Tuning a nanobody against an Hsp90 activator homologue

The target is an Activator of Hsp90 ATPase homologue 1/2-like C-terminal domain-containing protein from Gammaproteobacteria: MVSEQLSMFEGQSQNPAPTDKPSTIYLTKTVNASNQKVFDQWLMPVFIGEWMFGPKVQQEQVVSLENKVRKGGEFAFKVIRKGTEIEHSGEYIELDVPNKLVFSWSDSLHRSSKSRVTALFQEANNKTRLKIIIKLDPKLYNEKDSLKNQWSARCSALAAKFK

The starting binder is a 124-residue nanobody: QVQLVESGGGMVQPGGSLRLSCAASGFTFSDYFMAWVRRAPGKGPEWVSTISGRSKDPYYADSVKGRFTISRDNAKNTLYLQMNSLKPEDTALYYCARVDLTTYRPGQPPFDYWGQGTQVTVSS

Structure prediction before any mutation:
């Protein structure tokens, strides 16, 4: 009897806005190549098409890849996914060739969202430890697991180029 | 303005060697990936090899790996292809090409400038 009245007051849920809790994705992948060869996979648009948007990641068709790889340079990667055109775009913030790449990342599915991606390329024992660190825009709070799975598949596809 | 001029082609017997050269001008050579592309009679372009700019890291098609060596001299603005153990199927017009580092569209070659080519013929 008494517990029913308390349940009435405890039954409301609130989903707080996620803007106060930034999310970060961490990925590590060992690649059987020098850090320069792994870094080069970001430099050439045709390579990006192969590992980032290839069939081992998900079913996408490349429309065009524009890539100005220099500090302040912009990129725009347009693909078709399940009949919908998606544009991934951003700006290169830091290039420490062949060790580090930092860029912003947005896509047309999540308007006004802007994440920051850091790629670190640490060579040891004739291999590269690739670390991907993604500081997600707070608006992408609910997309973290999906984005982590997508980037994990991308890193695996990249590594598979060097087996 | 951009010019790529190939040389060093010729006729050679199977098992022989040739060294191709490409003189580049009109751009900052060391900033660009460079490639060799070949076109056999009656066939479309086939990528052979690419080399990165300042780091000079090479990449090869499976059909030439172990036999061909791409190199560059950034001080002389010259690209090279050393071709060893040549086979009749290597017969082609060989082009020096500059890699388009900005744009890729499926169905278009990823090169923005090409030379006129140098003929390599491998026959007994």
């Amino acid at each position: 009897m008494v517990s029913e009245q308390l349940s009435m007051f405890e039954g409301q849920s609130q989903n707080p806005a996620p803007t106060d809790k930034p999310s970060t994705i961490y990925l590590t992948k060992t690649v059987n190549a020098s850090n320069q060869k792994v870094f080069d996979q970001w430099l050439m648009p045709v390579f990006i098409g192969e590992w980032m948007f290839g069939p081992k990641v998900q079913q996408e068709q490349v429309v065009s890849l524009e890539n100005k790889v220099r500090k302040g340079g912009e990129f725009a990667f347009k693909v078709i996914r399940k009949g919908t055109e998606i544009e991934h775009s951003g700006e290169y913030i830091e290039l420490d060739v062949p060790n580090k790449l930092v860029f912003s990342w947005s896509d047309s599915l999540h308007r006004s969202s802007k994440s920051r991606v850091t790629a670190l390329f640490q060579e040891a024992n004739n291999k590269t430890r690739l670390k991907i660190i993604i500081k997600l825009d707070p608006k992408l709070y609910n997309e973290k697991d999906s984005l982590k799975n997508q980037w994990s598949a991308r890193c695996s596809a990249l590594a598979a180029k060097f087996k | 303005q951009v010019q790529l001029v190939e040389s060093g082609g010729g006729m050679v017997q199977p098992g022989g060697s040739l060294r191709l050269s490409c003189a580049a001008s009109g751009f900052t050579f060391s900033d660009y990936f460079m490639a060799w592309v070949r076109r056999a009679p009656g066939k479309g372009p086939e990528w052979v090899s690419t080399i990165s700019g300042r780091s000079k890291d090479p990449y090869y098609a499976d059909s030439v790996k172990g036999r061909f060596t791409i190199s560059r001299d950034n001080a002389k603005n010259t690209l090279y292809l050393q071709m060893n153990s040549l086979k009749p199927e290597d017969t082609a017009l060989y082009y020096c090409a500059r890699v388009d580092l900005t744009t890729y569209r499926p169905g278009q070659p990823p090169f923005d400038y090409w030379g006129q080519g140098t003929q390599v013929t491998v026959s007994s």

The site has two parts. A mostly helical stretch of the target presents charged Lys37 and Asp40, then hydrophobic Leu43, Met44, Pro45, Val46 and Phe47. A target strand runs from Val62 to Lys68. The nanobody's CDR1 and CDR2 loops meet the helical stretch, while CDR3 spans both parts.

Numbering is sequential along each chain, not by an antibody scheme, and residues are the binder's unless marked as the target's. All structures and binding effects are computed, not measured, and may be mistaken. Each step changes the incumbent, the best design so far.

Step 1. Per the model, histidine in place of Tyr104 in CDR3 probably leaves affinity about the same. The smaller ring loses target Val62 but keeps target Pro45, Val46 and Leu65, including the backbone hydrogen bond to that leucine. Those contacts appear sufficient. The starting design remains the incumbent.

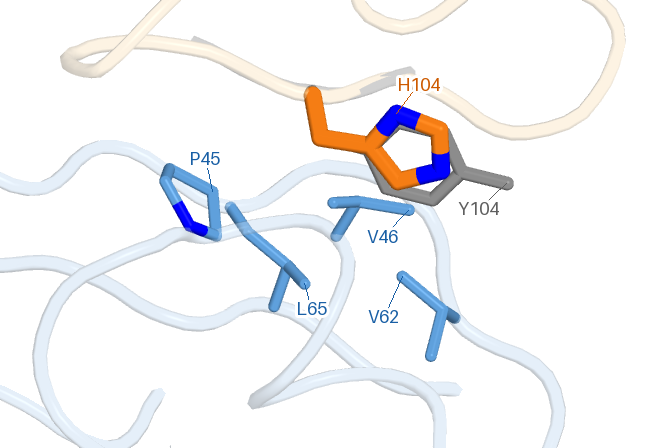
Histidine (orange) in place of Tyr104 (gray), with target Pro45, Val46, Val62 and Leu65 in blue. In every panel, a dashed line is a polar contact in that particular model; the text goes by what most predictions agree on, which may be fewer bonds.

Step 2. Leucine in place of Phe33 in CDR1 is predicted to be strongly affinity-reducing. The phenylalanine rests against target Asp40, Leu43 and Met44, and the variant cannot be placed reliably. A broad aromatic face may cover this patch in a way leucine cannot.

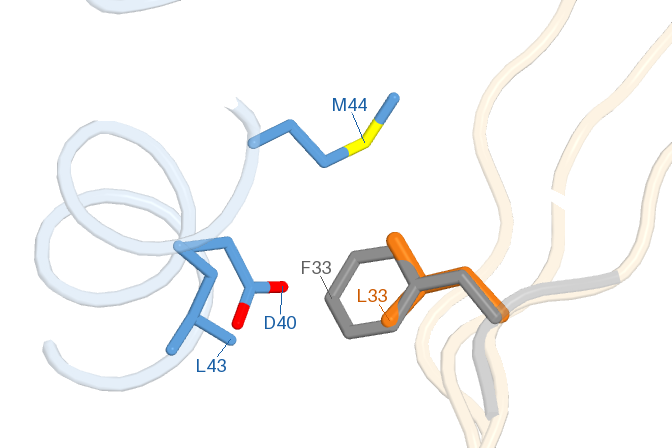
Leucine in place of Phe33, with target Asp40, Leu43 and Met44.

Step 3. With isoleucine in place of Leu101 and leucine in place of Pro106, both in CDR3, predicted binding heads sharply downward. Leu101 only grazes the target around Met44, while Pro106 sits against target Val62. The variant has no dependable pose, and this step cannot separate the two changes.

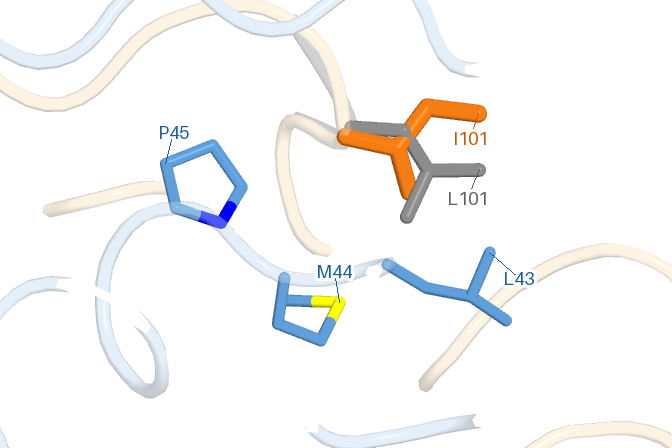
Isoleucine in place of Leu101, with target Leu43, Met44 and Pro45.

Step 4. The computed effect of leucine in place of Phe33 plus glutamate in place of Tyr104 is strongly negative. No trustworthy pose emerges. A charge seems ill suited to the tyrosine's hydrophobic surroundings, but Leu33 alone already causes a large drop, so the glutamate's share is unknown.

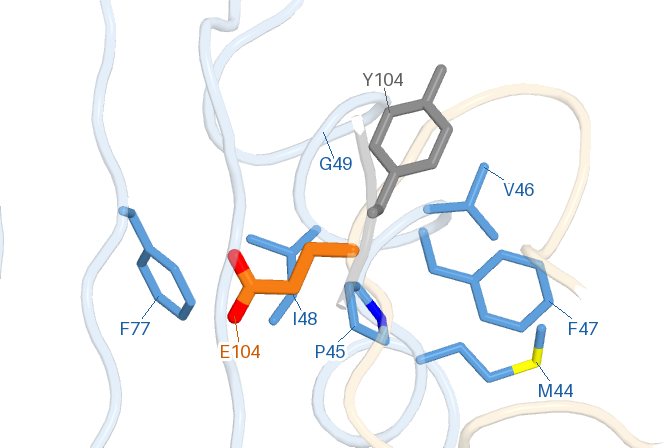
Glutamate in place of Tyr104, laid onto the earlier design's pose, with target residues including Met44, Pro45, Val46 and Phe47.

Step 5. The model says tyrosine in place of Arg105 in CDR3 leaves the interface about as strong. Contact with target Ser64 survives, while the salt bridge to target Glu66 goes, suggesting that the bridge adds little. The incumbent stays.

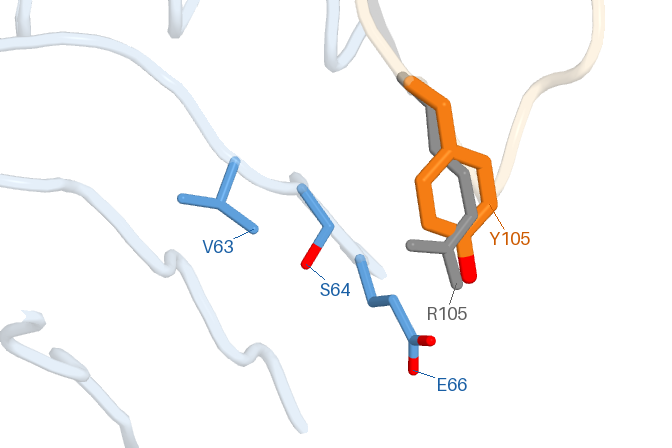
Tyrosine in place of Arg105, with target Val63, Ser64 and Glu66.

Step 6. With tryptophan in place of Pro106, the predicted interaction is weakened. The compact proline lies against target Val62, whereas the variant's placement is uncertain. Proline restricts the backbone, so losing it may loosen CDR3 beside the strand.

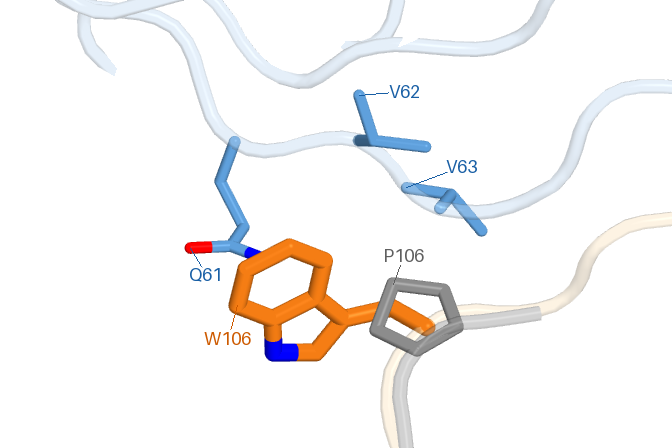
Tryptophan in place of Pro106, with target Gln61, Val62 and Val63.

Step 7. Lysine in place of Arg105 probably does not alter affinity, according to the model. Lysine keeps the positive charge and touches target Ser64, but makes no bridge to target Glu66. Again that pairing looks dispensable, and the incumbent stays.

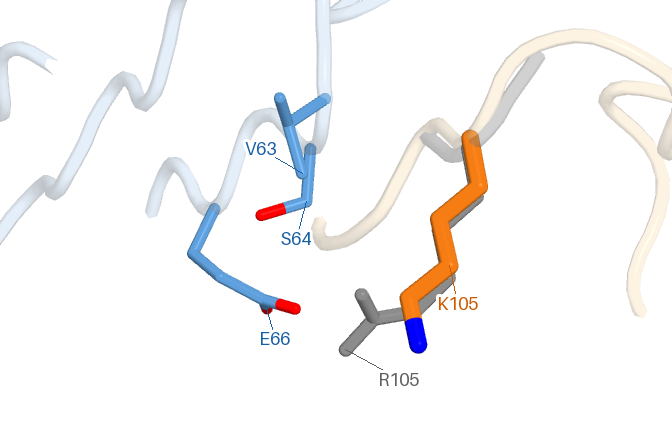
Lysine in place of Arg105, with target Val63, Ser64 and Glu66.

Step 8. Leucine in place of Pro106, now alone, is computed to reduce affinity greatly. The proline's fit against target Val62 gives way to an unresolved pose, and this change could account for step 3. Since bulkier tryptophan costs less, size alone is an unlikely explanation; proline's constrained shape may matter.

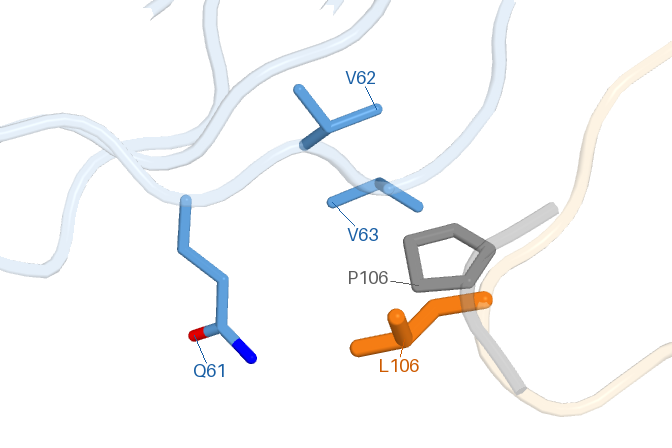
Leucine in place of Pro106, with target Gln61, Val62 and Val63.

Step 9. Asparagine in place of Asp57 in CDR2 and serine in place of Thr103 in CDR3 move predicted binding upward. Asp57 holds a negative charge near target Asp40, whereas neutral asparagine hydrogen-bonds to it and leans on target Lys37. Ser103 keeps the hydrogen bond to target Glu66 with less packing. Elsewhere, Tyr59 gains target Phe47, while the Arg105 salt bridge and some packing on target Val62 and Lys68 disappear. Relief of repulsion is the likeliest explanation, though neither change is tested alone. Both enter the incumbent.

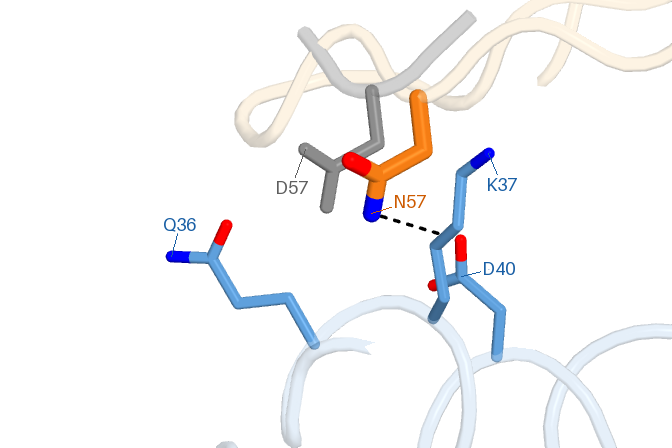
Asparagine in place of Asp57, with target Gln36, Lys37 and Asp40.

Step 10. Methionine in place of Val99 and asparagine in place of Asp100, both in CDR3, have a positive modelled effect on binding. Position 99 contacts target Met44 before and after, position 100 stays peripheral, and Tyr59 loses target Phe47. These contacts do not explain the gain, though a flexible side chain and less charge might suit the hydrophobic patch. Both changes carry forward.

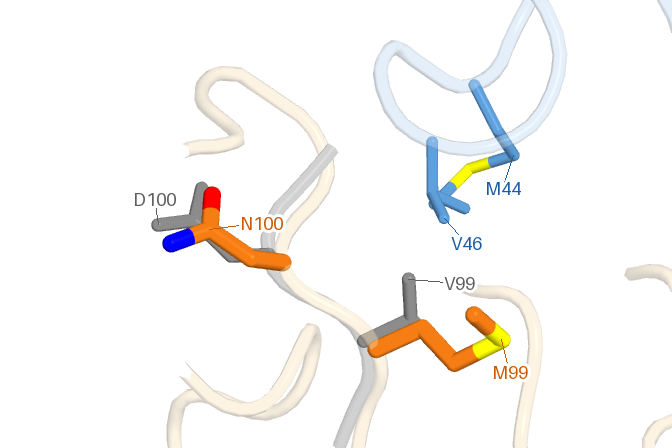
Methionine in place of Val99 and asparagine in place of Asp100, with target Met44 and Val46.

Step 11. The model says proline in place of Leu101 strengthens the interface. In the incumbent, the leucine now packs against target Met44; proline only brushes it and target Leu43, Pro45 and Asn67. With contact reduced, the benefit may come from stiffening CDR3 in a suitable shape. Pro101 joins the incumbent.

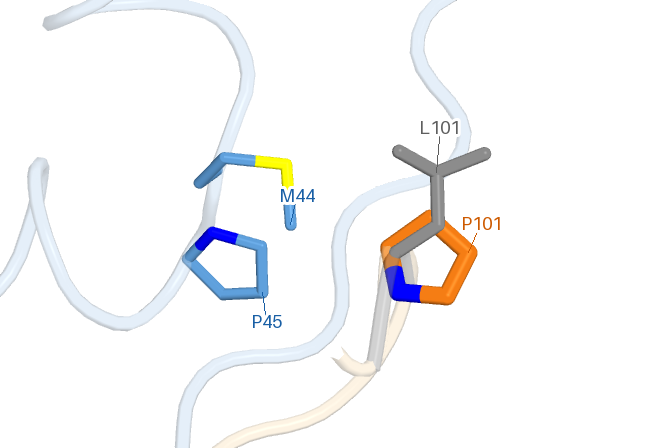
Proline in place of Leu101, with target Met44 and Pro45.

Step 12. With valine in place of Phe33 and asparagine in place of Arg105, the computed interaction is greatly weakened. Phe33 by now covers target Asp40, Leu43, Met44 and Phe47, of which valine keeps only the methionine. Asn105 merely skims the strand around target Ser64, and Pro110 loses target Val46. Lost aromatic packing would fit step 2, although either change could contribute.

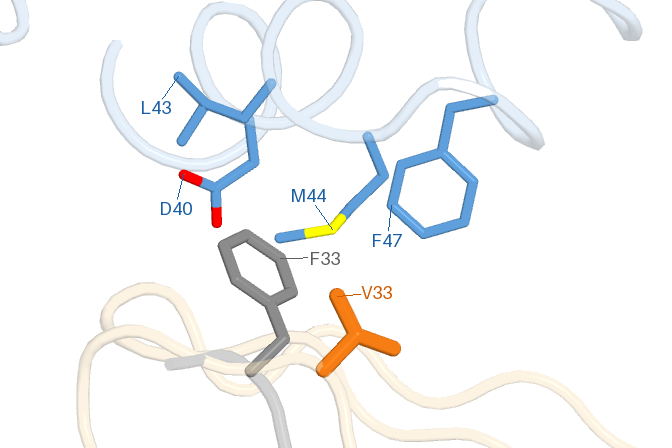
Valine in place of Phe33, with target Asp40, Leu43, Met44 and Phe47.

Step 13. Per the model, tyrosine in place of Ser52 in CDR2 plus isoleucine in place of Asn100 probably lowers affinity by a wide margin. The serine hardly reaches target Asp40, while tyrosine presses on target Leu43; position 100 remains marginal. Ser103 loses its hydrogen bond to target Glu66, although other contacts form, including the Arg105 salt bridge. The large ring may shift the binder, but the contacts give no clear cause.

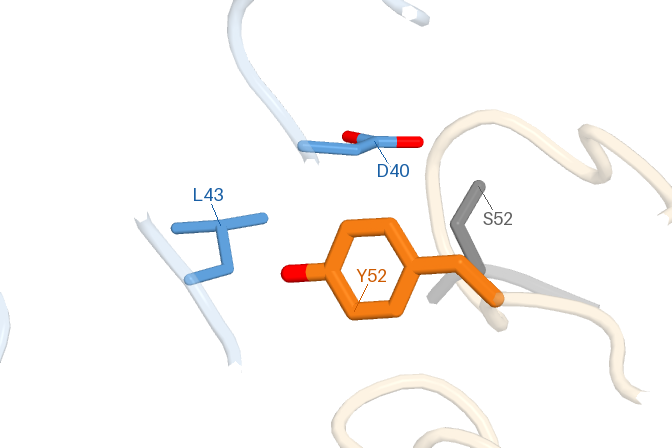
Tyrosine in place of Ser52, with target Asp40 and Leu43.

Step 14. Leucine in place of Phe33 with aspartate in place of Ser52 is predicted to be strongly affinity-reducing. Leucine retains target Met44 and Phe47 but gives up target Asp40 and Leu43. Asp52 touches target Phe47 yet brings a like charge near target Asp40, which loses its hydrogen bonds from Asn57 and Tyr59 and pairs with Ser55 instead. Repulsion and thinner packing plausibly both hurt.

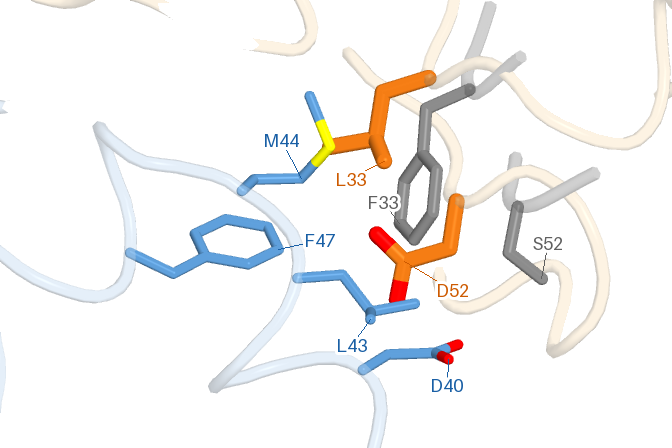
Leucine in place of Phe33 and aspartate in place of Ser52, with target Asp40, Leu43, Met44 and Phe47.

Step 15. Arginine in place of Ser52 and aspartate in place of Pro106 send predicted binding steeply downward. Arginine reaches target Gln36 and forms a salt bridge with target Asp40, but Asn57 loses its hydrogen bond there and Phe33 loses target Leu43. Asp106 trades packing on target Val62 for a backbone hydrogen bond to target Val63. The new bonds apparently cannot repay the disturbance, which includes losing the proline.

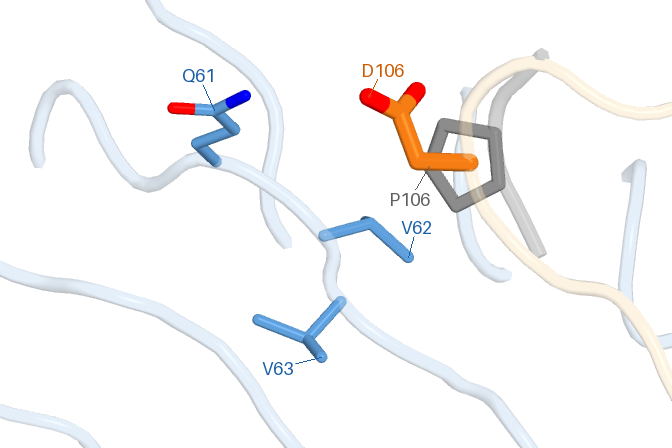
Aspartate in place of Pro106, with target Gln61, Val62 and Val63.

Step 16. The expected effect on binding of phenylalanine in place of Asn57 and histidine in place of Tyr59, both in CDR2, is negative. Phe57 contacts target Lys37 and Phe162, while His59 finds no stable partner. Both positions lose their hydrogen bonds to target Asp40, though Ser55 gains one. Phe33 also slips off target Leu43, and Met99 off target Met44. The added packing seems a poor trade.

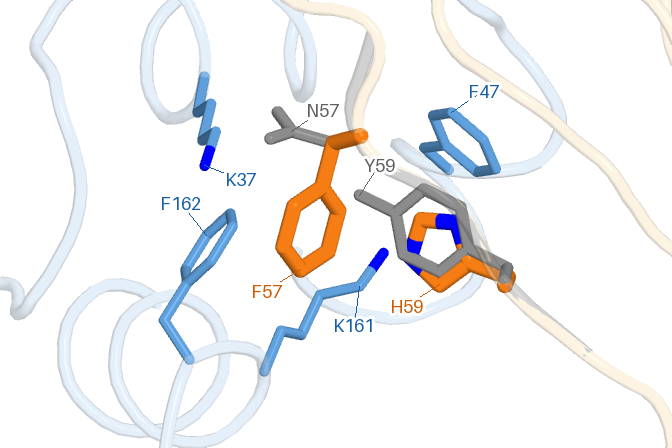
Phenylalanine in place of Asn57 and histidine in place of Tyr59, with the old binder laid onto the new pose beside target Lys37, Phe47, Lys161 and Phe162.

The best design is the incumbent from step 11, carrying Asn57, Met99, Asn100, Pro101 and Ser103. It is predicted to bind far better than the start, with a confidently modelled interface.

Its sequence is: QVQLVESGGGMVQPGGSLRLSCAASGFTFSDYFMAWVRRAPGKGPEWVSTISGRSKNPYYADSVKGRFTISRDNAKNTLYLQMNSLKPEDTALYYCARMNPTSYRPGQPPFDYWGQGTQVTVSS

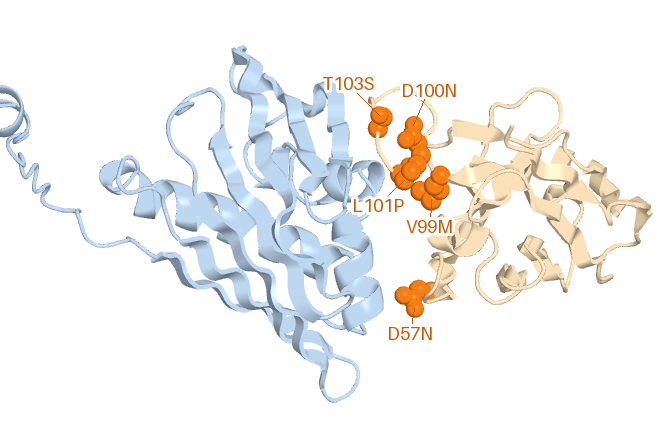
The final complex, with the target pale blue, the binder pale orange and side chains that differ from the start as orange spheres.

What does this target want? On the helical stretch, the predictions favor aromatic Phe33 over the patch around target Met44, with hydrophobic support from Met99 and Pro110. Around target Asp40, they favor neutral hydrogen-bond donors at 57 and 59 and a small serine at 52.

Along the strand, they favor a CDR3 that makes backbone hydrogen bonds through positions 102 and 104, with a small hydroxyl side chain at 103, a ring such as tyrosine or histidine at 104, and prolines at 101 and 106. Position 105 accepts lysine or tyrosine without needing a salt bridge. The predictions argue against shrinking Phe33 or replacing Pro106 and, on the evidence of paired changes, against bulk at 52 or negative charge beside target Asp40.